# Substitutions in an antibody Fv directed at BlsA

The target is BlsA from Corynebacterium jeikeium, possibly a single domain of it.

Target sequence: MVTKWIQNLSQSDLALLKNFVVQSGNIKSLSAQYSVSYPTMRARLDTLIEKIKIGDEEPDTFIAQLQAYAIDRKVPSQFVQEIAEIYYTRKE

Starting Fv, numbered sequentially along each chain: VH: EVKLLESGGGLVQPGGSLKLSCAASGFTFNKHRMNWVRQAPGKGLEWIGEINADGSSTNYTPSLKDKFIISRDNAKNTLYLQMIKVRSEDTALYYCVRARGTLKTILSWGQGTLVTVSA VL: QAVVTQESALTTSPGETVTLTCRSSTGAVTYDNFVNWVQEKPDHLFTGLIGGTTFRLPGVPARFSGSLIGDKAALTITGAQTEDEAIYFCALAYRSVSVFGGGTKLTVL

Predicted starting complex, target first:
Amino acid sequence: MVTKWIQNLSQSDLALLKNFVVQSGNIKSLSAQYSVSYPTMRARLDTLIEKIKIGDEEPDTFIAQLQAYAIDRKVPSQFVQEIAEIYYTRKE
Amino acid sequence: EVKLLESGGGLVQPGGSLKLSCAASGFTFNKHRMNWVRQAPGKGLEWIGEINADGSSTNYTPSLKDKFIISRDNAKNTLYLQMIKVRSEDTALYYCVRARGTLKTILSWGQGTLVTVSA
Amino acid sequence: QAVVTQESALTTSPGETVTLTCRSSTGAVTYDNFVNWVQEKPDHLFTGLIGGTTFRLPGVPARFSGSLIGDKAALTITGAQTEDEAIYFCALAYRSVSVFGGGTKLTVL
Repeated sequence: MVTKWIQNLSQSDLALLKNFVVQSGNIKSLSAQYSVSYPTMRARLDTLIEKIKIGDEEPDTFIAQLQAYAIDRKVPSQFVQEIAEIYYTRKE
Repeated sequence: EVKLLESGGGLVQPGGSLKLSCAASGFTFNKHRMNWVRQAPGKGLEWIGEINADGSSTNYTPSLKDKFIISRDNAKNTLYLQMIKVRSEDTALYYCVRARGTLKTILSWGQGTLVTVSA
Repeated sequence: QAVVTQESALTTSPGETVTLTCRSSTGAVTYDNFVNWVQEKPDHLFTGLIGGTTFRLPGVPARFSGSLIGDKAALTITGAQTEDEAIYFCALAYRSVSVFGGGTKLTVL
């Protein structure tokens, strides 16, 4: 069974996580590997961290996946919050 | 019916310790973030801290970080607050508060348990 | 350390519309602050009204609405009733902490 926080990550997210570990957390080396600037790599890692934290903090798997999807698609957080509360109200 | 029942309050001397409990029923306890909030006499609300649904993570108001330990026992549907070396300013009603995991929506409040710190 | 500021007291009359505000010392209040509004009635009876800035909790009368107005969060009571006399707290989430405002005492005369 795949750990919940892993289930929220795309294939490219998992590759980034693996490469971060392989580079021993060296963001400069990682940015060079991906041919992007350091600030761009920092932003990608911050996005990855946010998705990992959702998996730890959101016990509902549907809402956790919705939140991770919304981060990738830059959906305004208001809409995600409203949808999630409607979902919980109907489920309960 | 959702119920949150705090207990363990009472009179305690400065420098003492006290462990508060909150018994939860009427909802799936291990699916909710839980909080402790206090209200000193004649004062407003002060957020103490929170614990996530599986108990793996806690956060505290920075100035209160070394004064309190929040824990939970999901098998017993119980939330705990350990109070360390209490002082007179810790006199308050202590509330157990249920919330959403990531949305943090405050859903339910307990009745509170009174802690009085007096020499 | 963020400070959340509310009006200390407001007075209104039955049938009037009143708006309570909630300001953050760190800047504009946004949906990422997950604004909650909570009502306190005697004796220490707390009831959640609004979560997620705008979402009215089940069982809360439709006259209560939450919004963002300028840089502040707002709770609007459209057509206040005498039973709405209470203390109203807002709470803002900041990354790993939450902060309550000082509370607004609403008097309905």

All structures and binding effects described here are computed predictions, and none comes from experiment.

## Trial 1: VH Arg100Ile/VL Thr54Arg

VH Arg100Ile/VL Thr54Arg is predicted to be strongly deleterious, so the starting Fv remains the template, the best design so far. VH Arg100 forms salt bridges with target Glu85 and Glu92 and lies against Tyr88. Isoleucine touches target Ala84, Glu85 and Tyr88 but offers no charge, and VH Leu103 loses contact with those same residues. VL Arg54 gains a salt bridge to target Glu82. Lost charge pairing and disturbed packing in CDR-H3 may outweigh the gains, although neither substitution is tested alone.

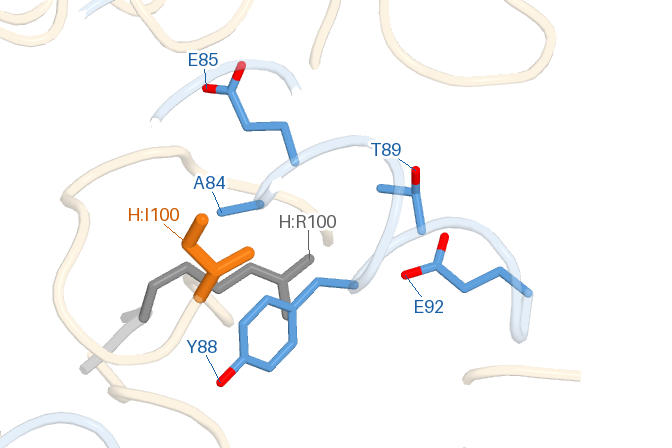
VH Arg100Ile near target Glu85, Tyr88 and Glu92, with the old side chain gray, the new one orange and target residues blue. Dashes in these pictures mark polar contacts in a single prediction; some don't hold up in repeat predictions, and the text doesn't count them.

## Trial 2: VL Phe34Trp/Thr54Tyr

The predicted effect of VL Phe34Trp/Thr54Tyr is strongly negative, and the pair is dropped. Tryptophan meets target Gln81 as phenylalanine does, while tyrosine adds a hydrogen bond to target Glu82. However, VH Leu103 no longer rests against target Gln81 and Glu85, nor VH Thr105 against Glu85. The larger rings may crowd CDR-H3 away from this helix.

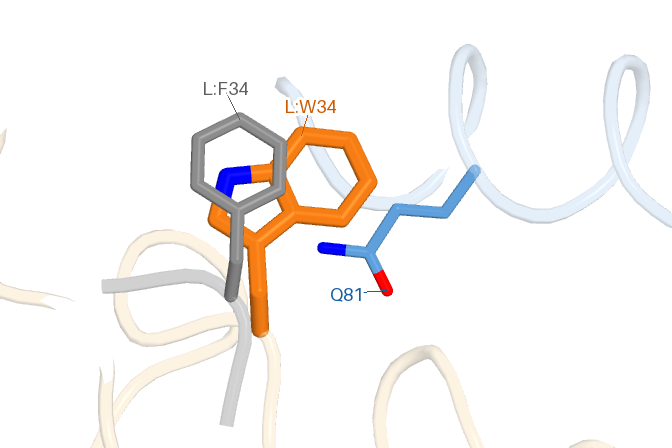
VL Phe34Trp beside target Gln81.

## Trial 3: VH Arg100Phe/Thr102Val

VH Arg100Phe/Thr102Val is predicted to be very harmful and is not kept. The complex cannot be modelled reliably, so only the old contacts offer clues. Phenylalanine cannot reproduce the arginine's salt bridges. Valine resembles threonine in shape but lacks the hydroxyl that bonds to target Glu58 and Gln67. Either loss could contribute.

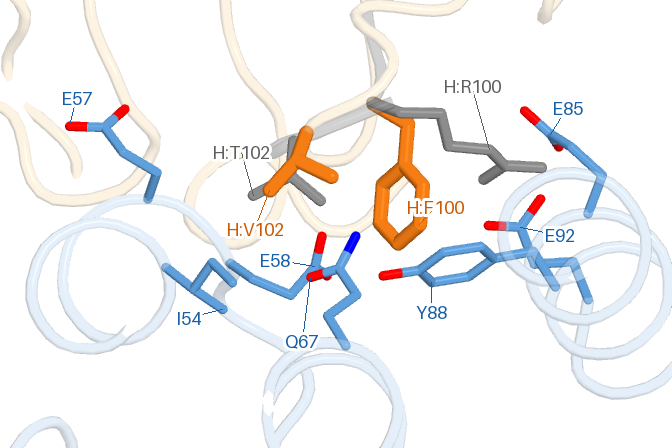
VH Arg100Phe/Thr102Val laid onto the template's pose, near target Glu58, Gln67, Glu85 and Glu92.

## Trial 4: VL Asp32Asn

VL Asp32Asn is predicted to be neutral, and the template keeps aspartate. Both the carboxylate and the amide form a hydrogen bond with target Ser77, which suggests that this CDR-L1 contact does not need a charge.

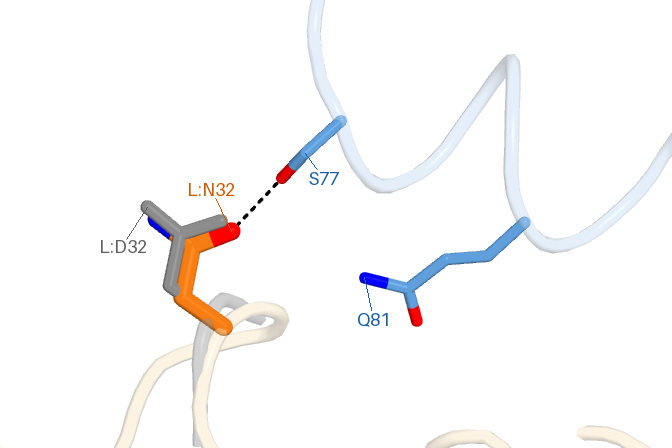
VL Asp32Asn with target Ser77 and Gln81.

## Trial 5: VL Gly52Ser

Predicted to be beneficial, VL Gly52Ser enters the template. Glycine at this CDR-L2 position only grazes target Gln81, whereas serine sits against target Glu85 and forms a hydrogen bond with it. VH Thr102 also settles against target Gln67. The small hydroxyl side chain probably gives the glutamate another partner without displacing its neighbours.

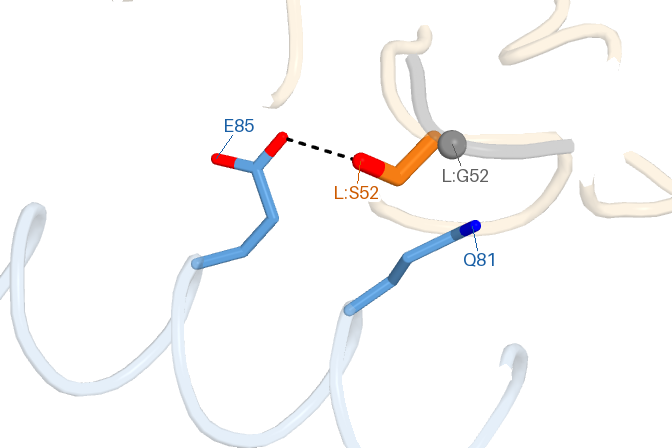
VL Gly52Ser with target Gln81 and Glu85.

## Trial 6: VL Tyr31Leu

For VL Tyr31Leu the predicted effect is negative, so tyrosine stays. Leucine preserves the packing against target Gln78 and the backbone hydrogen bond to Gln81, but loses the tyrosine's hydrogen bond to Gln78. Neighbouring VL Asp32 also loses its bond to target Ser77. Nonpolar contact alone seems a poorer match for this polar patch.

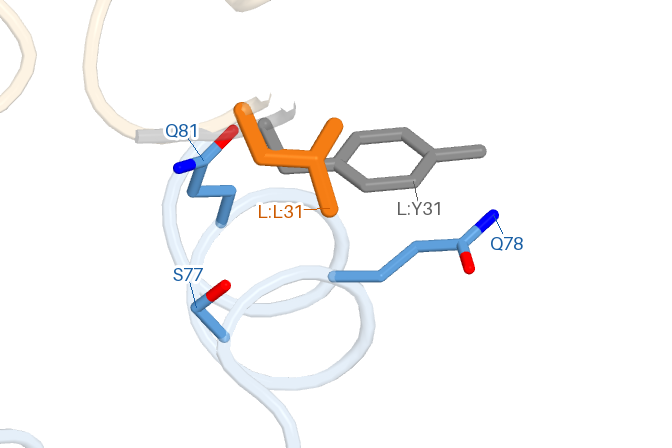
VL Tyr31Leu beside target Ser77, Gln78 and Gln81.

## Trial 7: VH His32Arg

VH His32Arg is predicted to be strongly deleterious and is discarded. Histidine scarcely reaches target Glu92, while arginine forms a salt bridge with it. Elsewhere, VH Asn52 loses its hydrogen bond to the backbone of target Asp56, VH Ala53 leaves target Pro59, and VH Thr102 loses its backbone bond to target Glu58. The new ion pair appears to cost more along this stretch than it returns.

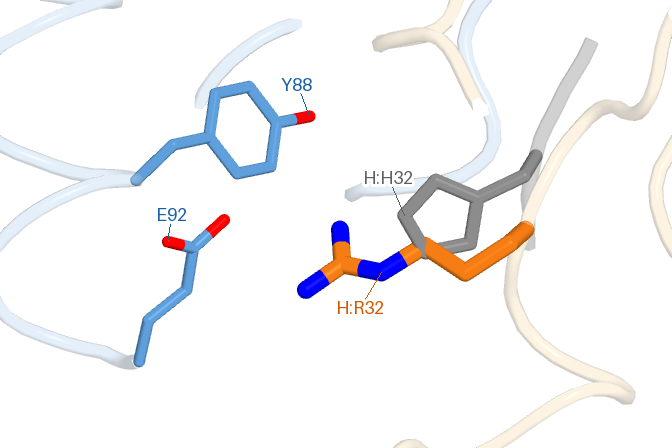
VH His32Arg with target Tyr88 and Glu92.

## Trial 8: VH His32Gln/Leu103Ser

VH His32Gln/Leu103Ser has a strongly negative predicted effect, leaving the template unchanged. Glutamine, like histidine, makes only marginal contact with target Glu92. Serine trades the leucine's broad contact with target Gln81, Ala84, Glu85 and Tyr88 for a hydrogen bond to Glu85. The salt bridge from VH Arg33 to target Glu57 also disappears, as does the packing of VH Thr102 against target Glu57 and Glu58. Loss of the leucine's bulk is a plausible cause, but the two substitutions are not separated.

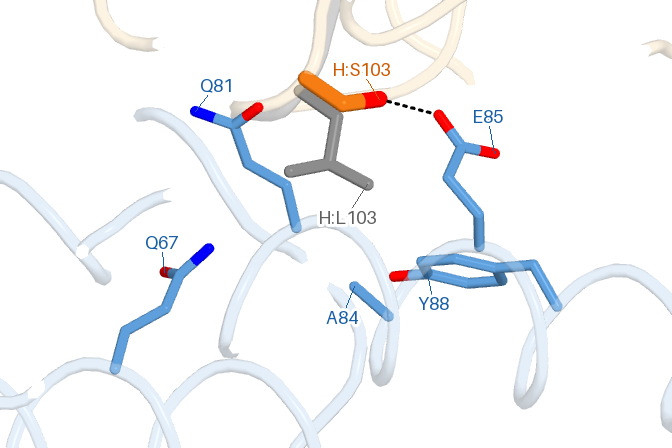
VH Leu103Ser facing target Gln81, Ala84, Glu85 and Tyr88.

## Trial 9: VH Ala53Ser

VH Ala53Ser is predicted to be harmless, but brings no clear gain and is not adopted. Either side chain rests on target Pro59, and the added hydroxyl finds no hydrogen-bond partner on the target.

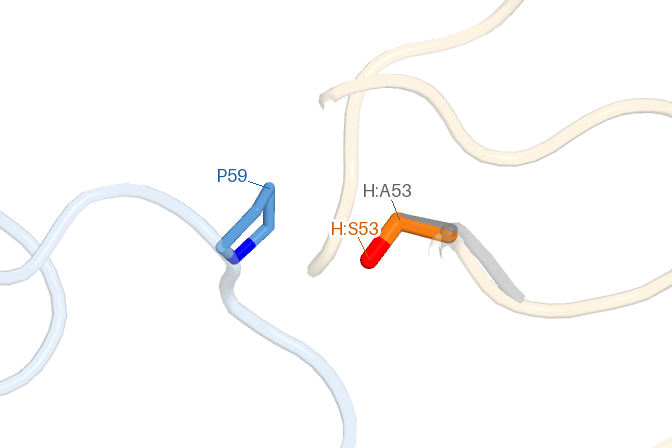
VH Ala53Ser beside target Pro59.

## Trial 10: VH Asn52Ile/VL Pro58Leu

VH Asn52Ile/VL Pro58Leu is predicted to be helpful, and both join VL Ser52 in the template. Isoleucine gives up the hydrogen bond to the backbone of target Asp56 and only brushes Asp56 and Glu57. VL Leu58, like the proline, hardly meets target Thr89. Packing is also lost between VH Thr102 and target Gln67, and between VH Leu103 and target Tyr88. These contacts do not explain the gain, and neither substitution can be credited alone.

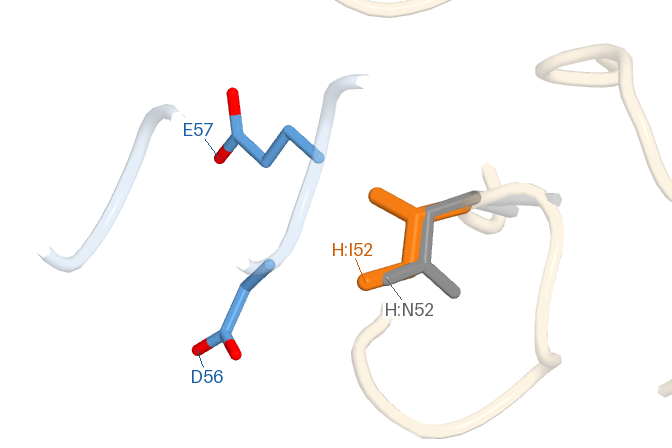
VH Asn52Ile near target Asp56 and Glu57.

## Trial 11: VL Phe55Asn

The predicted effect of VL Phe55Asn is negligible, and phenylalanine is retained. The ring lies against target Glu85 and Ile86, whereas asparagine keeps only the Glu85 contact. New packing from VH Arg100, Thr102 and Leu103 onto target Glu85, Gln67 and Tyr88, respectively, may compensate.

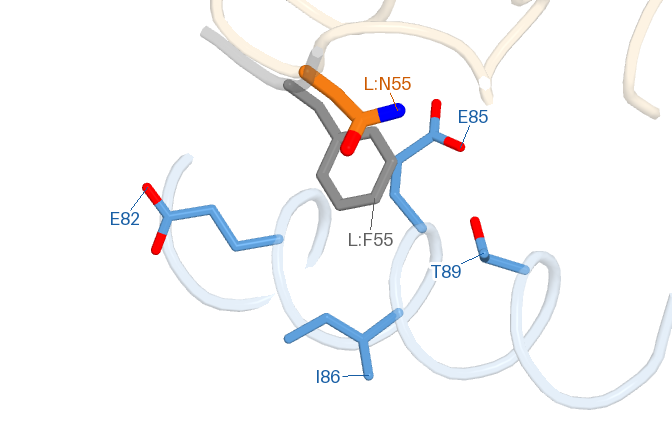
VL Phe55Asn with target Glu82, Glu85, Ile86 and Thr89.

## Trial 12: VH Leu103Asn

VH Leu103Asn is predicted to be harmful and is set aside. Leucine covers target Gln81, Ala84 and Glu85. Asparagine, similar in size, instead forms hydrogen bonds to Glu85 and the Gln81 backbone. As with serine earlier, polar bonds seem a poor replacement for nonpolar packing here, perhaps because polar groups must shed water to form them.

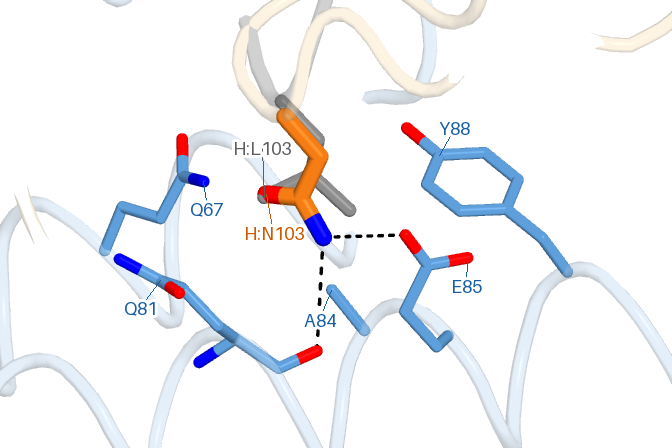
VH Leu103Asn facing target Gln81, Ala84 and Glu85.

## Trial 13: VL Ser52His

With VL Ser52His, the predicted effect is strongly negative, so serine stays. Histidine touches target Gln81 and Glu85 but loses the hydrogen bond to Glu85, and VL Tyr31 loses its backbone bond to target Gln81. Taken with the comparison of glycine and serine, this suggests a site that suits a small donor and accommodates a ring poorly.

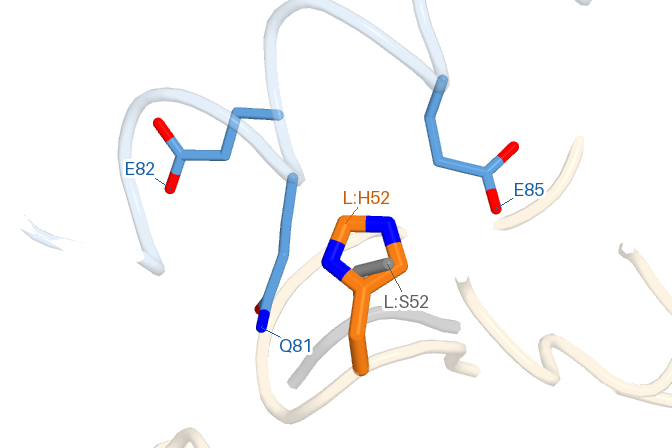
VL Ser52His beside target Gln81, Glu82 and Glu85.

## Trial 14: VH Thr102Arg

VH Thr102Arg is predicted to be deleterious and is not carried forward. Arginine keeps the backbone bond to target Glu58, lies along Ile54, Glu58 and Gln67, and gains salt bridges to Glu50 and Glu57. It gives up the threonine's side-chain hydrogen bonds to target Glu58 and Gln67. These may be worth more than ion pairs that require a long, flexible side chain to be held still.

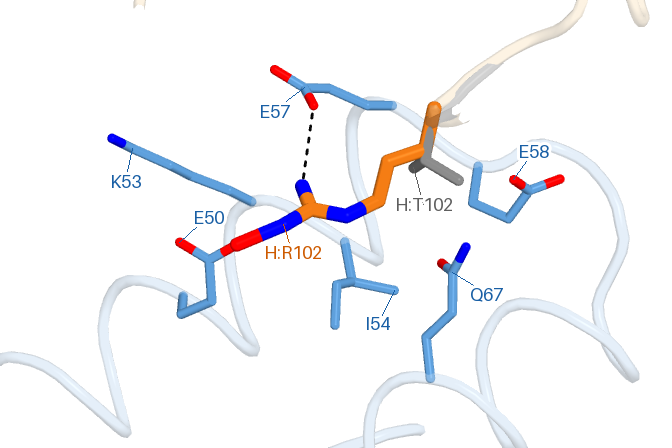
VH Thr102Arg among target Glu50, Ile54, Glu57, Glu58 and Gln67.

## Trial 15: VH Arg100Ile/VL Tyr31Gln

VH Arg100Ile/VL Tyr31Gln is predicted to be very harmful, and the template stands. The variant's placement on the target is too uncertain to assign contacts. It lacks both the charge that pairs with target Glu85 and the ring that lies against target Gln78. Either loss would fit the earlier trials at these positions.

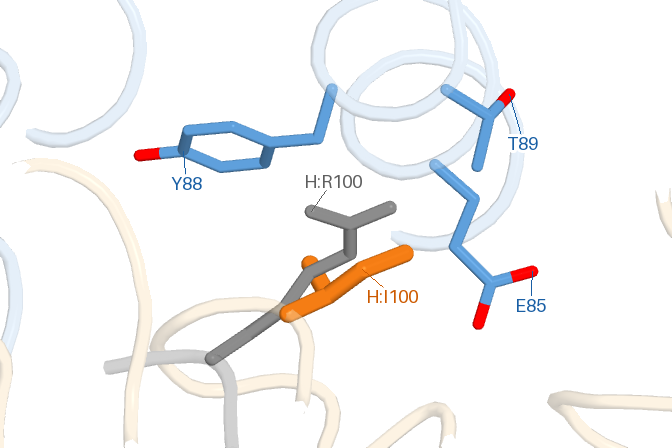
VH Arg100Ile with target Glu85, Tyr88 and Thr89.

## The resulting design and what BlsA favors

The best design carries VH Asn52Ile and VL Gly52Ser/Pro58Leu. It is predicted to improve on the starting Fv, and its interface is modelled with confidence.

Final sequence: VH: EVKLLESGGGLVQPGGSLKLSCAASGFTFNKHRMNWVRQAPGKGLEWIGEIIADGSSTNYTPSLKDKFIISRDNAKNTLYLQMIKVRSEDTALYYCVRARGTLKTILSWGQGTLVTVSA VL: QAVVTQESALTTSPGETVTLTCRSSTGAVTYDNFVNWVQEKPDHLFTGLIGSTTFRLLGVPARFSGSLIGDKAALTITGAQTEDEAIYFCALAYRSVSVFGGGTKLTVL

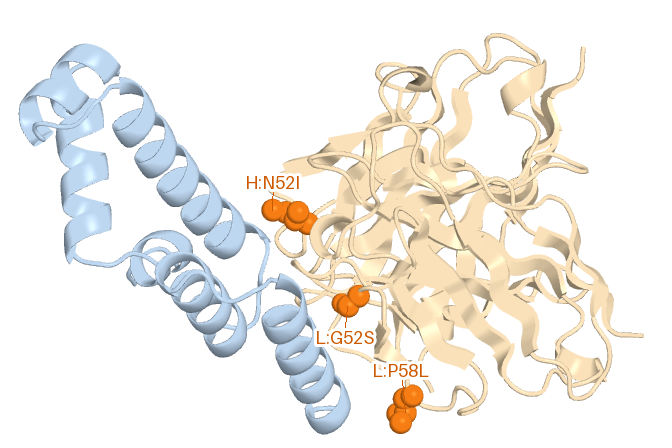
The final complex, with the target pale blue, the Fv pale orange and the side chains that differ from the start as orange spheres.

The predictions favor a binder that surrounds target Glu85 and its helix: a positive charge at VH Arg100, an aliphatic side chain at VH Leu103, and small hydroxyls at VL Ser52 and the untested VH Thr105. Earlier on that helix, target Gln78 is matched by the ring and hydroxyl of VL Tyr31, and target Gln81 by VL Phe34. A second patch, target Glu57 to Pro59 together with Gln67, meets the charge of VH Arg33, the compact hydroxyl side chain of VH Thr102 and a small residue at VH position 53. VH Ile52 and VL Leu58 are favored together, for reasons that remain unclear.

The predictions tolerate asparagine at VL position 32 or 55. They disfavor polar replacements for VH Leu103, a ring at VL position 52, larger aromatics at VL positions 34 and 54 together, and every tested pair that removes VH Arg100. Although the site is acidic, they also argue against adding arginine merely to reach a glutamate: each variant that does so gains charge pairing, loses established contacts and fares worse.